# Side-chain swaps in a minibinder against a Neorhizobium DJ-1/PfpI family protein

The target was a DJ-1/PfpI family protein from Neorhizobium.

Target sequence: MVNPDKLRLDPKALALVRGYVAAGKPVASICHGPRLLVEADVLPGRRATAWYSIRTDLKNVGATIVDEEVVLDGNIITSRMPSDLPAFNRAIVAALRTERKGTTSRRVLQKEVA

Starting binder sequence: LPSGEGPIIVISAGMPEKEIERIRRSLRDFIKRELKDEDDKIEIERKLIESGILPGNGEIFSKHQ

All structures and changes in binding described here were predicted by a computational model, and none was measured.

1. By the model's reckoning, the L27H variant was a weaker binder than its parent, meaning the best design so far. Leu27, in the binder's first helix, had packed against target Asn89. With histidine there, the complex could not be placed with confidence, so a poor fit for the polar ring was only an inference. Leucine stayed.

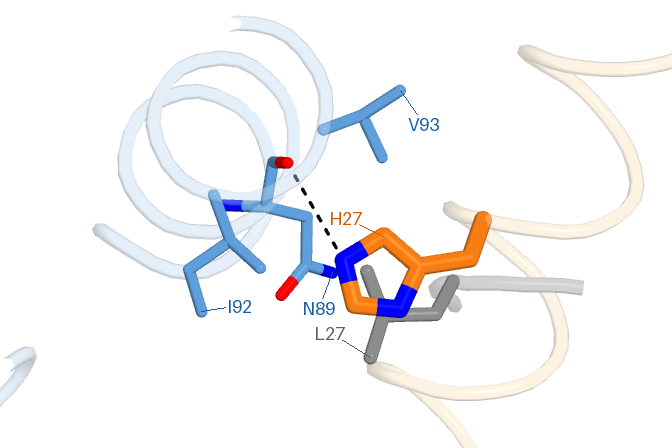
The L27H swap near target Asn89, Ile92 and Val93, with the old side chain in gray, the new one in orange and target residues in blue. Each close-up shows one of several predicted models, with close polar atoms joined by dashes; only those that persist from model to model count as bonds in the text.

2. When the binder carried I9R, its predicted affinity rose sharply. Like isoleucine, arginine at this loop position lay against target Leu16 and Tyr20 and made backbone hydrogen bonds with Pro26 and Ala28. Nearby, binder Ile11 gained packing on target Leu37 but lost hydrogen bonds to Ser29 and Ile30. Arginine's long stem can cover a greasy surface while its charge reaches water, though the contacts did not explain so large a gain. This variant became the parent.

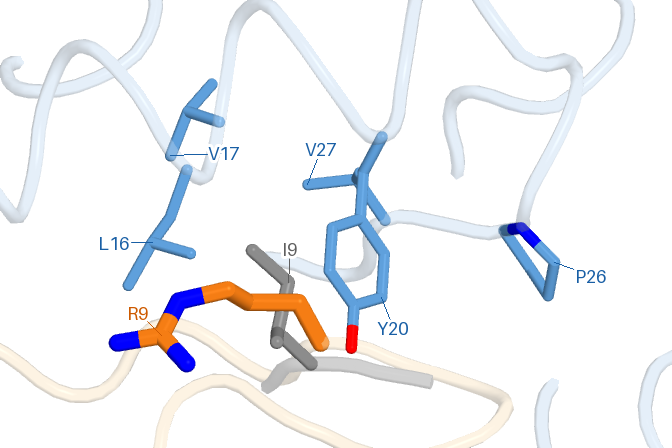
The I9R swap with target Leu16, Val17, Tyr20, Pro26 and Val27.

3. The L27Y variant was predicted to associate far less readily than the parent. No reliable arrangement of the complex emerged to replace the one in which binder Leu27 met target Asn89. A large, rigid ring may have been hard to accommodate against the target helix, and the swap was dropped.

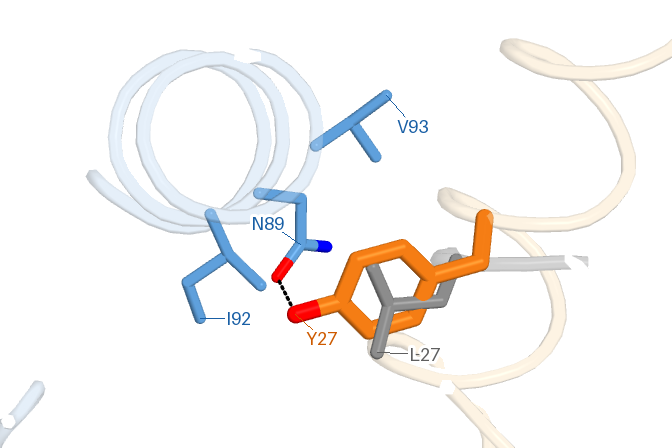
The L27Y swap beside target Asn89, Ile92 and Val93.

4. For V10Q, the modelled hold on the target was about as firm as the parent's. Val10, in the binder's loop, had packed on target Phe88, whereas glutamine only grazed Ala28, Phe88 and Ile92. Binder Ile23 gained packing on target Ile30, and binder Ser26 a backbone hydrogen bond to Asn89, which may have offset the loss. The parent kept valine.

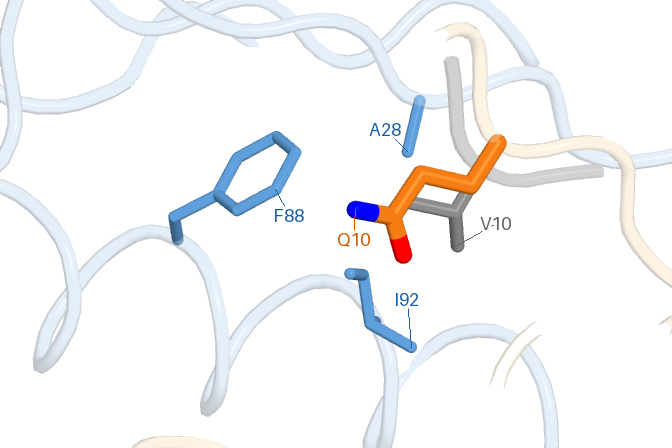
The V10Q swap with target Ala28, Phe88 and Ile92.

5. With L48A in place, the binder underperformed the parent in the prediction. Leu48, in the binder's second helix, had rested on target Leu96, which alanine's methyl group hardly reached. Binder Pro7 also lost its packing on Leu96, and binder Gly6 its hydrogen bond to target Lys25. The leucine, which was retained, probably supported the loop as well as covering the target.

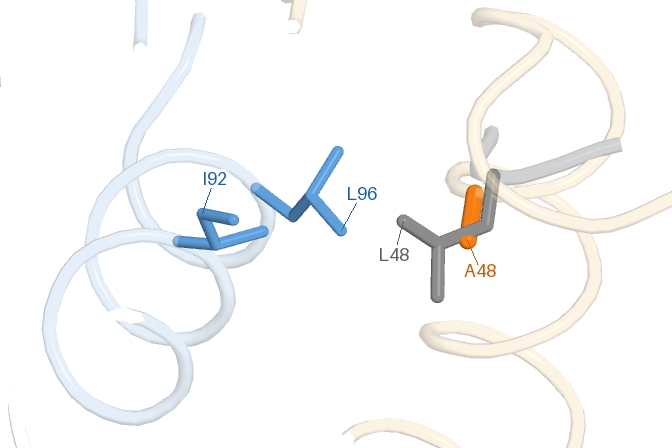
The L48A swap beside target Ile92 and Leu96.

6. The L27R variant's computed grip was looser than the parent's. Arginine only brushed target Asn89, where leucine had packed. Binder Ser26 gained a backbone hydrogen bond to Asn89, but binder Gly6 lost its bond to target Lys25. A long, charged side chain seemed a poor substitute for compact hydrophobic bulk, and Leu27 remained.

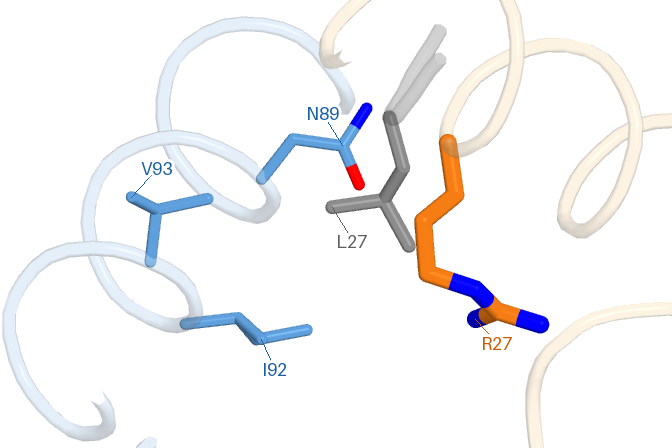
The L27R swap near target Asn89, Ile92 and Val93.

7. The model rated R9D a far weaker binder than the parent. Aspartate kept no stable contact with the target, giving up arginine's packing on Leu16 and Tyr20 and the backbone bonds to Pro26 and Ala28. The binder shifted: its Ile8 left target Pro26 and met Val17, while its Gly6 and Pro7 lost contacts. A short, charged group is costly to bury against a hydrophobic surface, which may have displaced the loop. Arginine was kept.

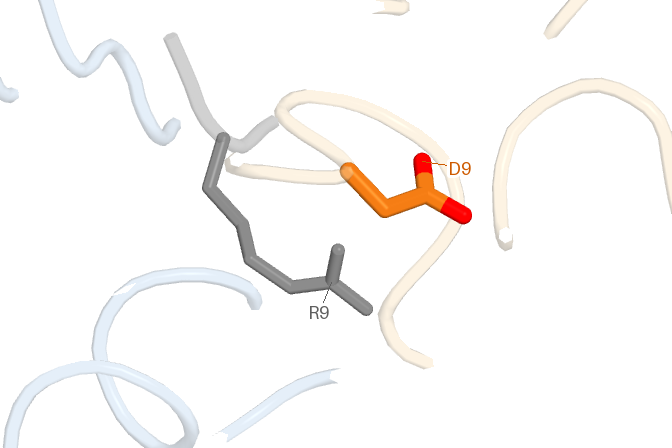
The R9D swap, with the old binder laid onto the new pose and no target residue close enough to be drawn.

8. When the binder carried R9I, L27I and K47I together, its predicted affinity fell steeply, and no dependable pose was found. In the parent, Arg9 had lain on target Leu16 and Tyr20, Leu27 had met Asn89, and second-helix Lys47 had packed on Leu96 and hydrogen-bonded to its backbone. R9I reversed the large gain of variant 2, so it was a likely contributor, but the effects of the other swaps could not be separated. None was kept.

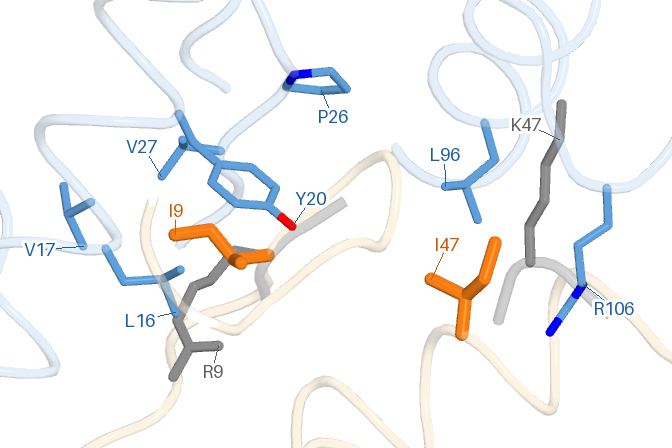
The R9I and K47I swaps with target Leu16, Val17, Tyr20, Pro26, Val27, Leu96 and Arg106.

9. The variant combining A13K, E19M and D40E was expected to associate more readily than the parent. In the binder's loop, Ala13 had only skimmed target His32 and Gly33, whereas lysine formed a salt bridge with Asp10. In the first helix, methionine kept Glu19's packing on target Pro82 and added Leu85. In the second, the longer glutamate preserved Asp40's salt bridge to target Arg97 and also packed against it. Each change made chemical sense, but none was tested alone. All three entered the new parent.

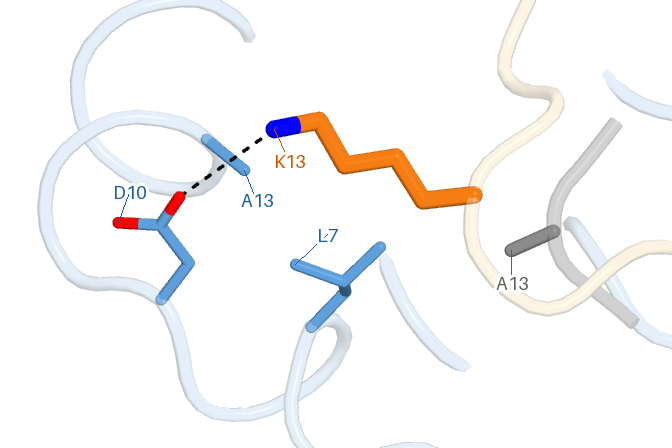
The A13K swap with target Leu7, Asp10 and Ala13.

10. For S12M, the predicted hold on the target was firmer than the parent's. Neither serine nor methionine at this loop position touched the target consistently. Elsewhere, binder Gly4 gained a backbone hydrogen bond to target Tyr20, and binder Pro7 lost packing on Glu99. The contacts gave no clear explanation, although an indirect effect on the loop's shape was possible. Met12 was carried forward.

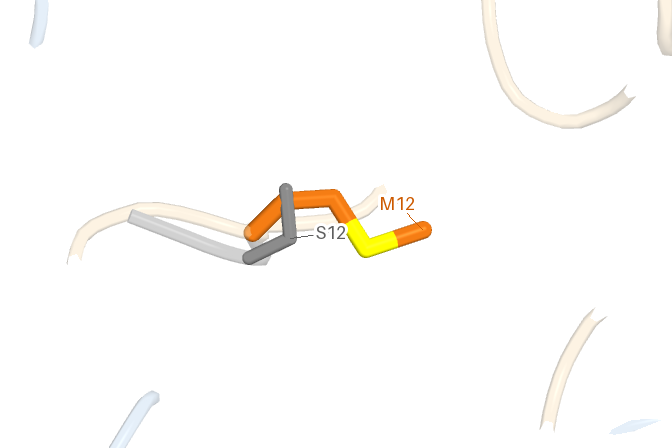
The S12M swap, with no target residue close enough to be drawn.

11. With R9M, K13I and I23A in place, the binder fell short of the parent in the model. Methionine kept Arg9's contacts, which by now included target Val27, and added Val17. Isoleucine gave up Lys13's salt bridge to target Asp10 and lay against Pro4, Leu7, His32 and Gly33. Ala23, in the first helix, still touched target Leu85 and made a backbone hydrogen bond to Asn89. Binder Ile11, however, lost its packing on target Val17, Val27 and Leu37. New contacts thus did not guarantee a predicted gain, and the set was discarded with no single swap to blame.

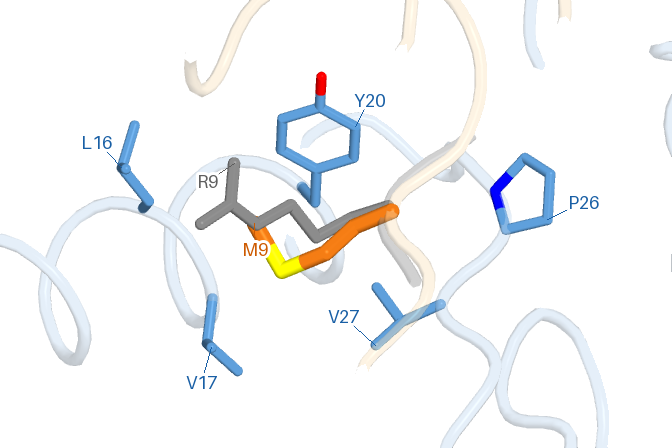
The R9M swap with target Leu16, Val17, Tyr20, Pro26 and Val27.

12. With I23A alone, the modelled grip was looser than the parent's. Alanine still met target Leu85, but binder Ile11 lost packing on Val17 and Val27, and binder Lys13 on Asp10. Binder Met15 gained contacts with target Ile30 and Cys31. Isoleucine's bulk may therefore have helped position the loop, and its removal could have accounted for some or all of the previous variant's decline. Ile23 stayed.

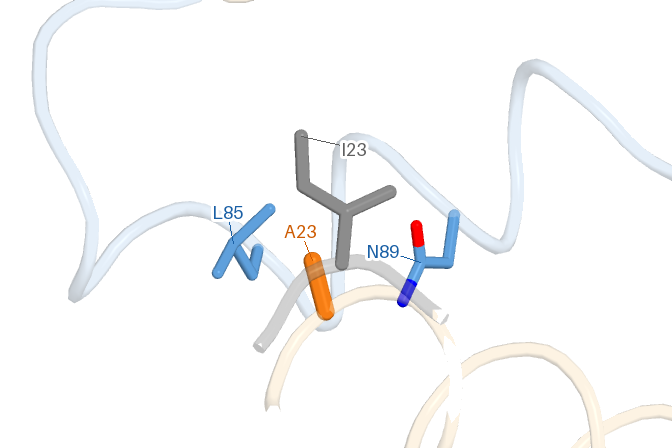
The I23A swap beside target Leu85 and Asn89.

13. By the model's estimate, the variant with R9H, E43Q and L48I bound more weakly than the parent. Histidine reproduced Arg9's contacts, and isoleucine packed on target Leu96 as Leu48 had. In the second helix, Glu43 had only grazed target Arg100, and neutral glutamine made no lasting contact. Binder Ile44 also lost its packing on target Val93. These modest differences did not single out a cause, and the parent stood.

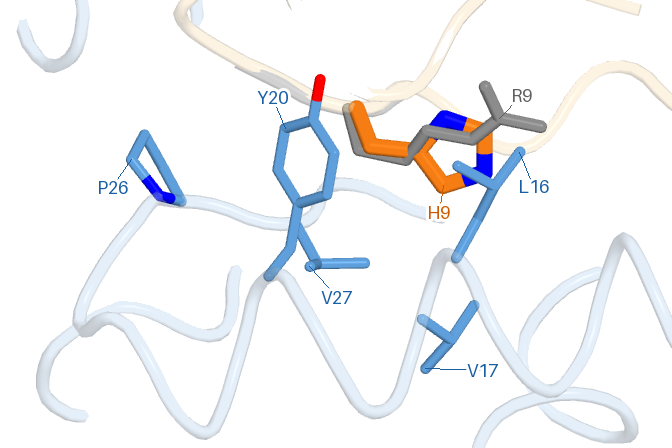
The R9H swap with target Leu16, Val17, Tyr20, Pro26 and Val27.

14. When the binder carried K47M, its predicted affinity held roughly steady. Methionine could not make lysine's hydrogen bond to the backbone of target Leu96, but it kept the packing there and added Arg100. Binder Ile44 traded target Val93 for Arg97, and binder Glu5 took over from Gly4 in bonding to target Tyr20. The lysine's hydrogen bond thus seemed replaceable by packing, though with no clear gain Lys47 was retained.

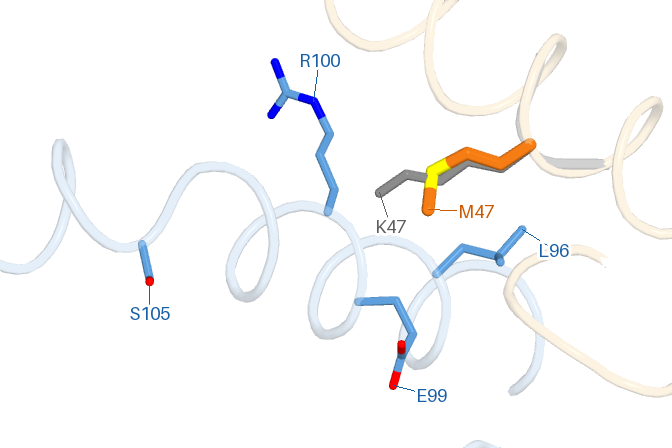
The K47M swap with target Leu96, Glu99, Arg100 and Ser105.

15. The L48K variant was computed to associate much less readily than the parent. The model could not settle on a trustworthy complex once lysine replaced the leucine that had covered target Leu96. Together with the alanine result, this suggested that the position needed both bulk and hydrophobic character. The swap was set aside.

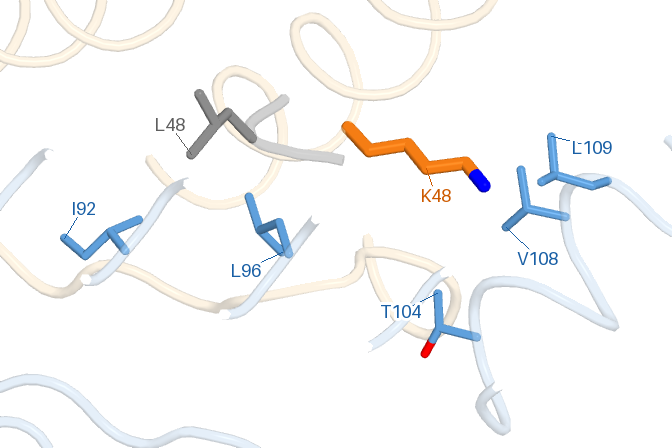
The L48K variant laid onto the earlier design's pose, with target Ile92, Leu96, Thr104, Val108 and Leu109.

16. For L27K, the expected hold on the target was far looser than the parent's, and the binder's placement was uncertain. Leucine's packing on target Asn89 had now been matched in the predictions by none of histidine, tyrosine, arginine or lysine. Although asparagine is polar, the site apparently favored a moderately sized nonpolar side chain, perhaps because of nearby target Ile92 and Val93. Leucine was kept.

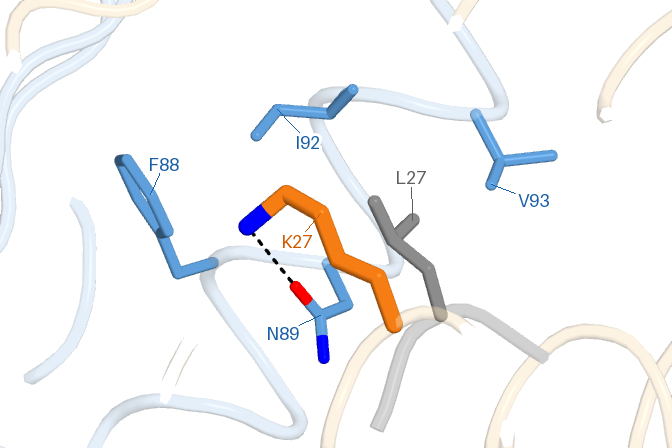
The L27K swap near target Phe88, Asn89, Ile92 and Val93.

17. With R9P in place, the binder did far worse than the parent in the prediction. Proline kept the packing on target Tyr20 and the backbone bond with Ala28, but lost Leu16, Val27 and the bond with Pro26. Binder Ile11 also came away from target Val17 and Val27. Proline has no backbone NH to donate and restricts the chain's shape, which probably spoiled the strand-like pairing. Arg9 remained.

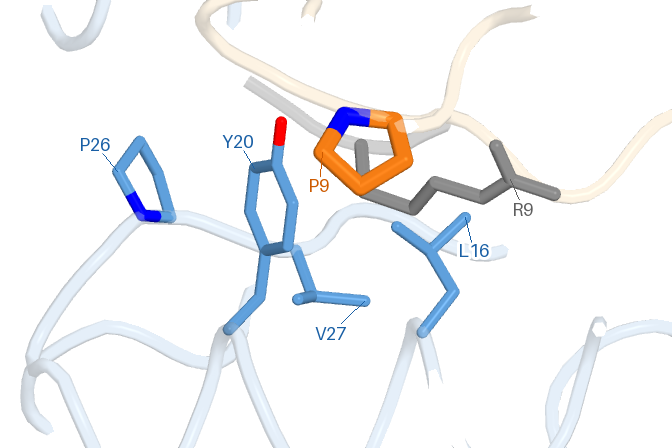
The R9P swap with target Leu16, Tyr20, Pro26 and Val27.

18. The I8L variant's predicted grip was looser than the parent's. Both side chains at this loop position packed on target Pro26, Ile92 and Leu96, but with leucine the neighboring binder Arg9 lost its contact with target Val27. Isoleucine branches close to the backbone and favors extended chains, so it may have held this segment in better shape. It was retained.

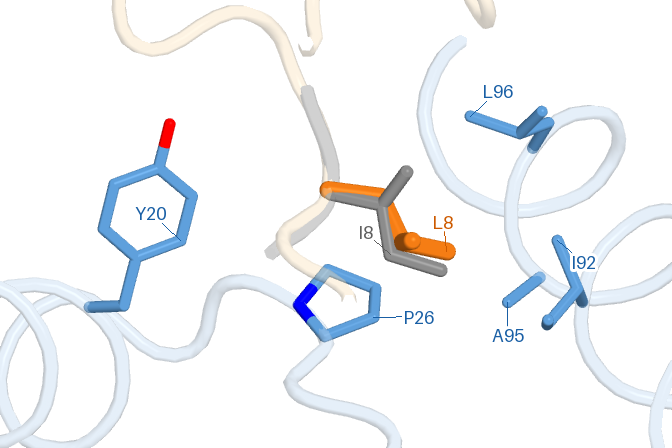
The I8L swap with target Tyr20, Pro26, Ile92, Ala95 and Leu96.

The best design overall was variant 10, which carried I9R, S12M, A13K, E19M and D40E. It was predicted to bind far better than the starting design, with a confidently modelled interface.

Final binder sequence: LPSGEGPIRVIMKGMPEKMIERIRRSLRDFIKRELKDEDEKIEIERKLIESGILPGNGEIFSKHQ

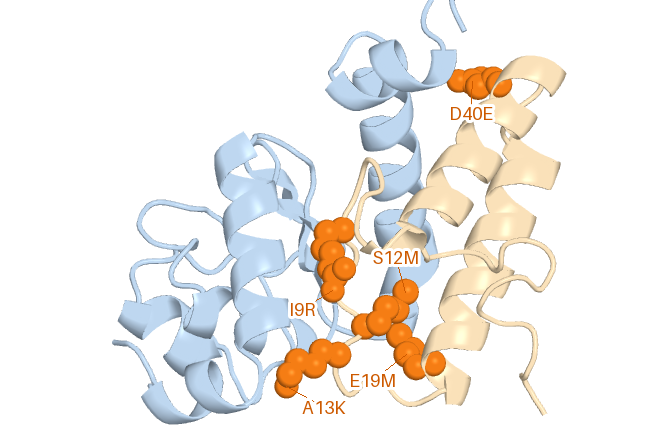
The whole final complex, with the target in pale blue, the binder in pale orange and side chains that differ from the start as orange spheres.

Against this target, the predictions favored an extended binder loop whose residues 9 and 11 paired through their backbones with target Pro26 and Ala28. They preferred isoleucine to leucine at binder position 8, and at position 9 a long arginine lying over target Leu16, Tyr20 and Val27. Isoleucine, aspartate and proline there all fared much worse. Binder Ile11 supplied hydrophobic packing on target Val17, Leu36 and Leu37, and Met12 helped without a steady contact.

Along the target helix running from Leu85 to Arg97, the predictions favored aliphatic side chains on the binder: Ile23 against Leu85, Leu27 against Asn89 and Leu48 against Leu96. The swaps to avoid were alanine at 23 or 48, positive charge at 27 or 48, and aromatic rings at 27. Binder Lys13 and Glu40, paired with target Asp10 and Arg97, were favored along with Met19, but only as a group. Binder positions 10 and 47 looked more forgiving, accepting glutamine and methionine respectively with little predicted change.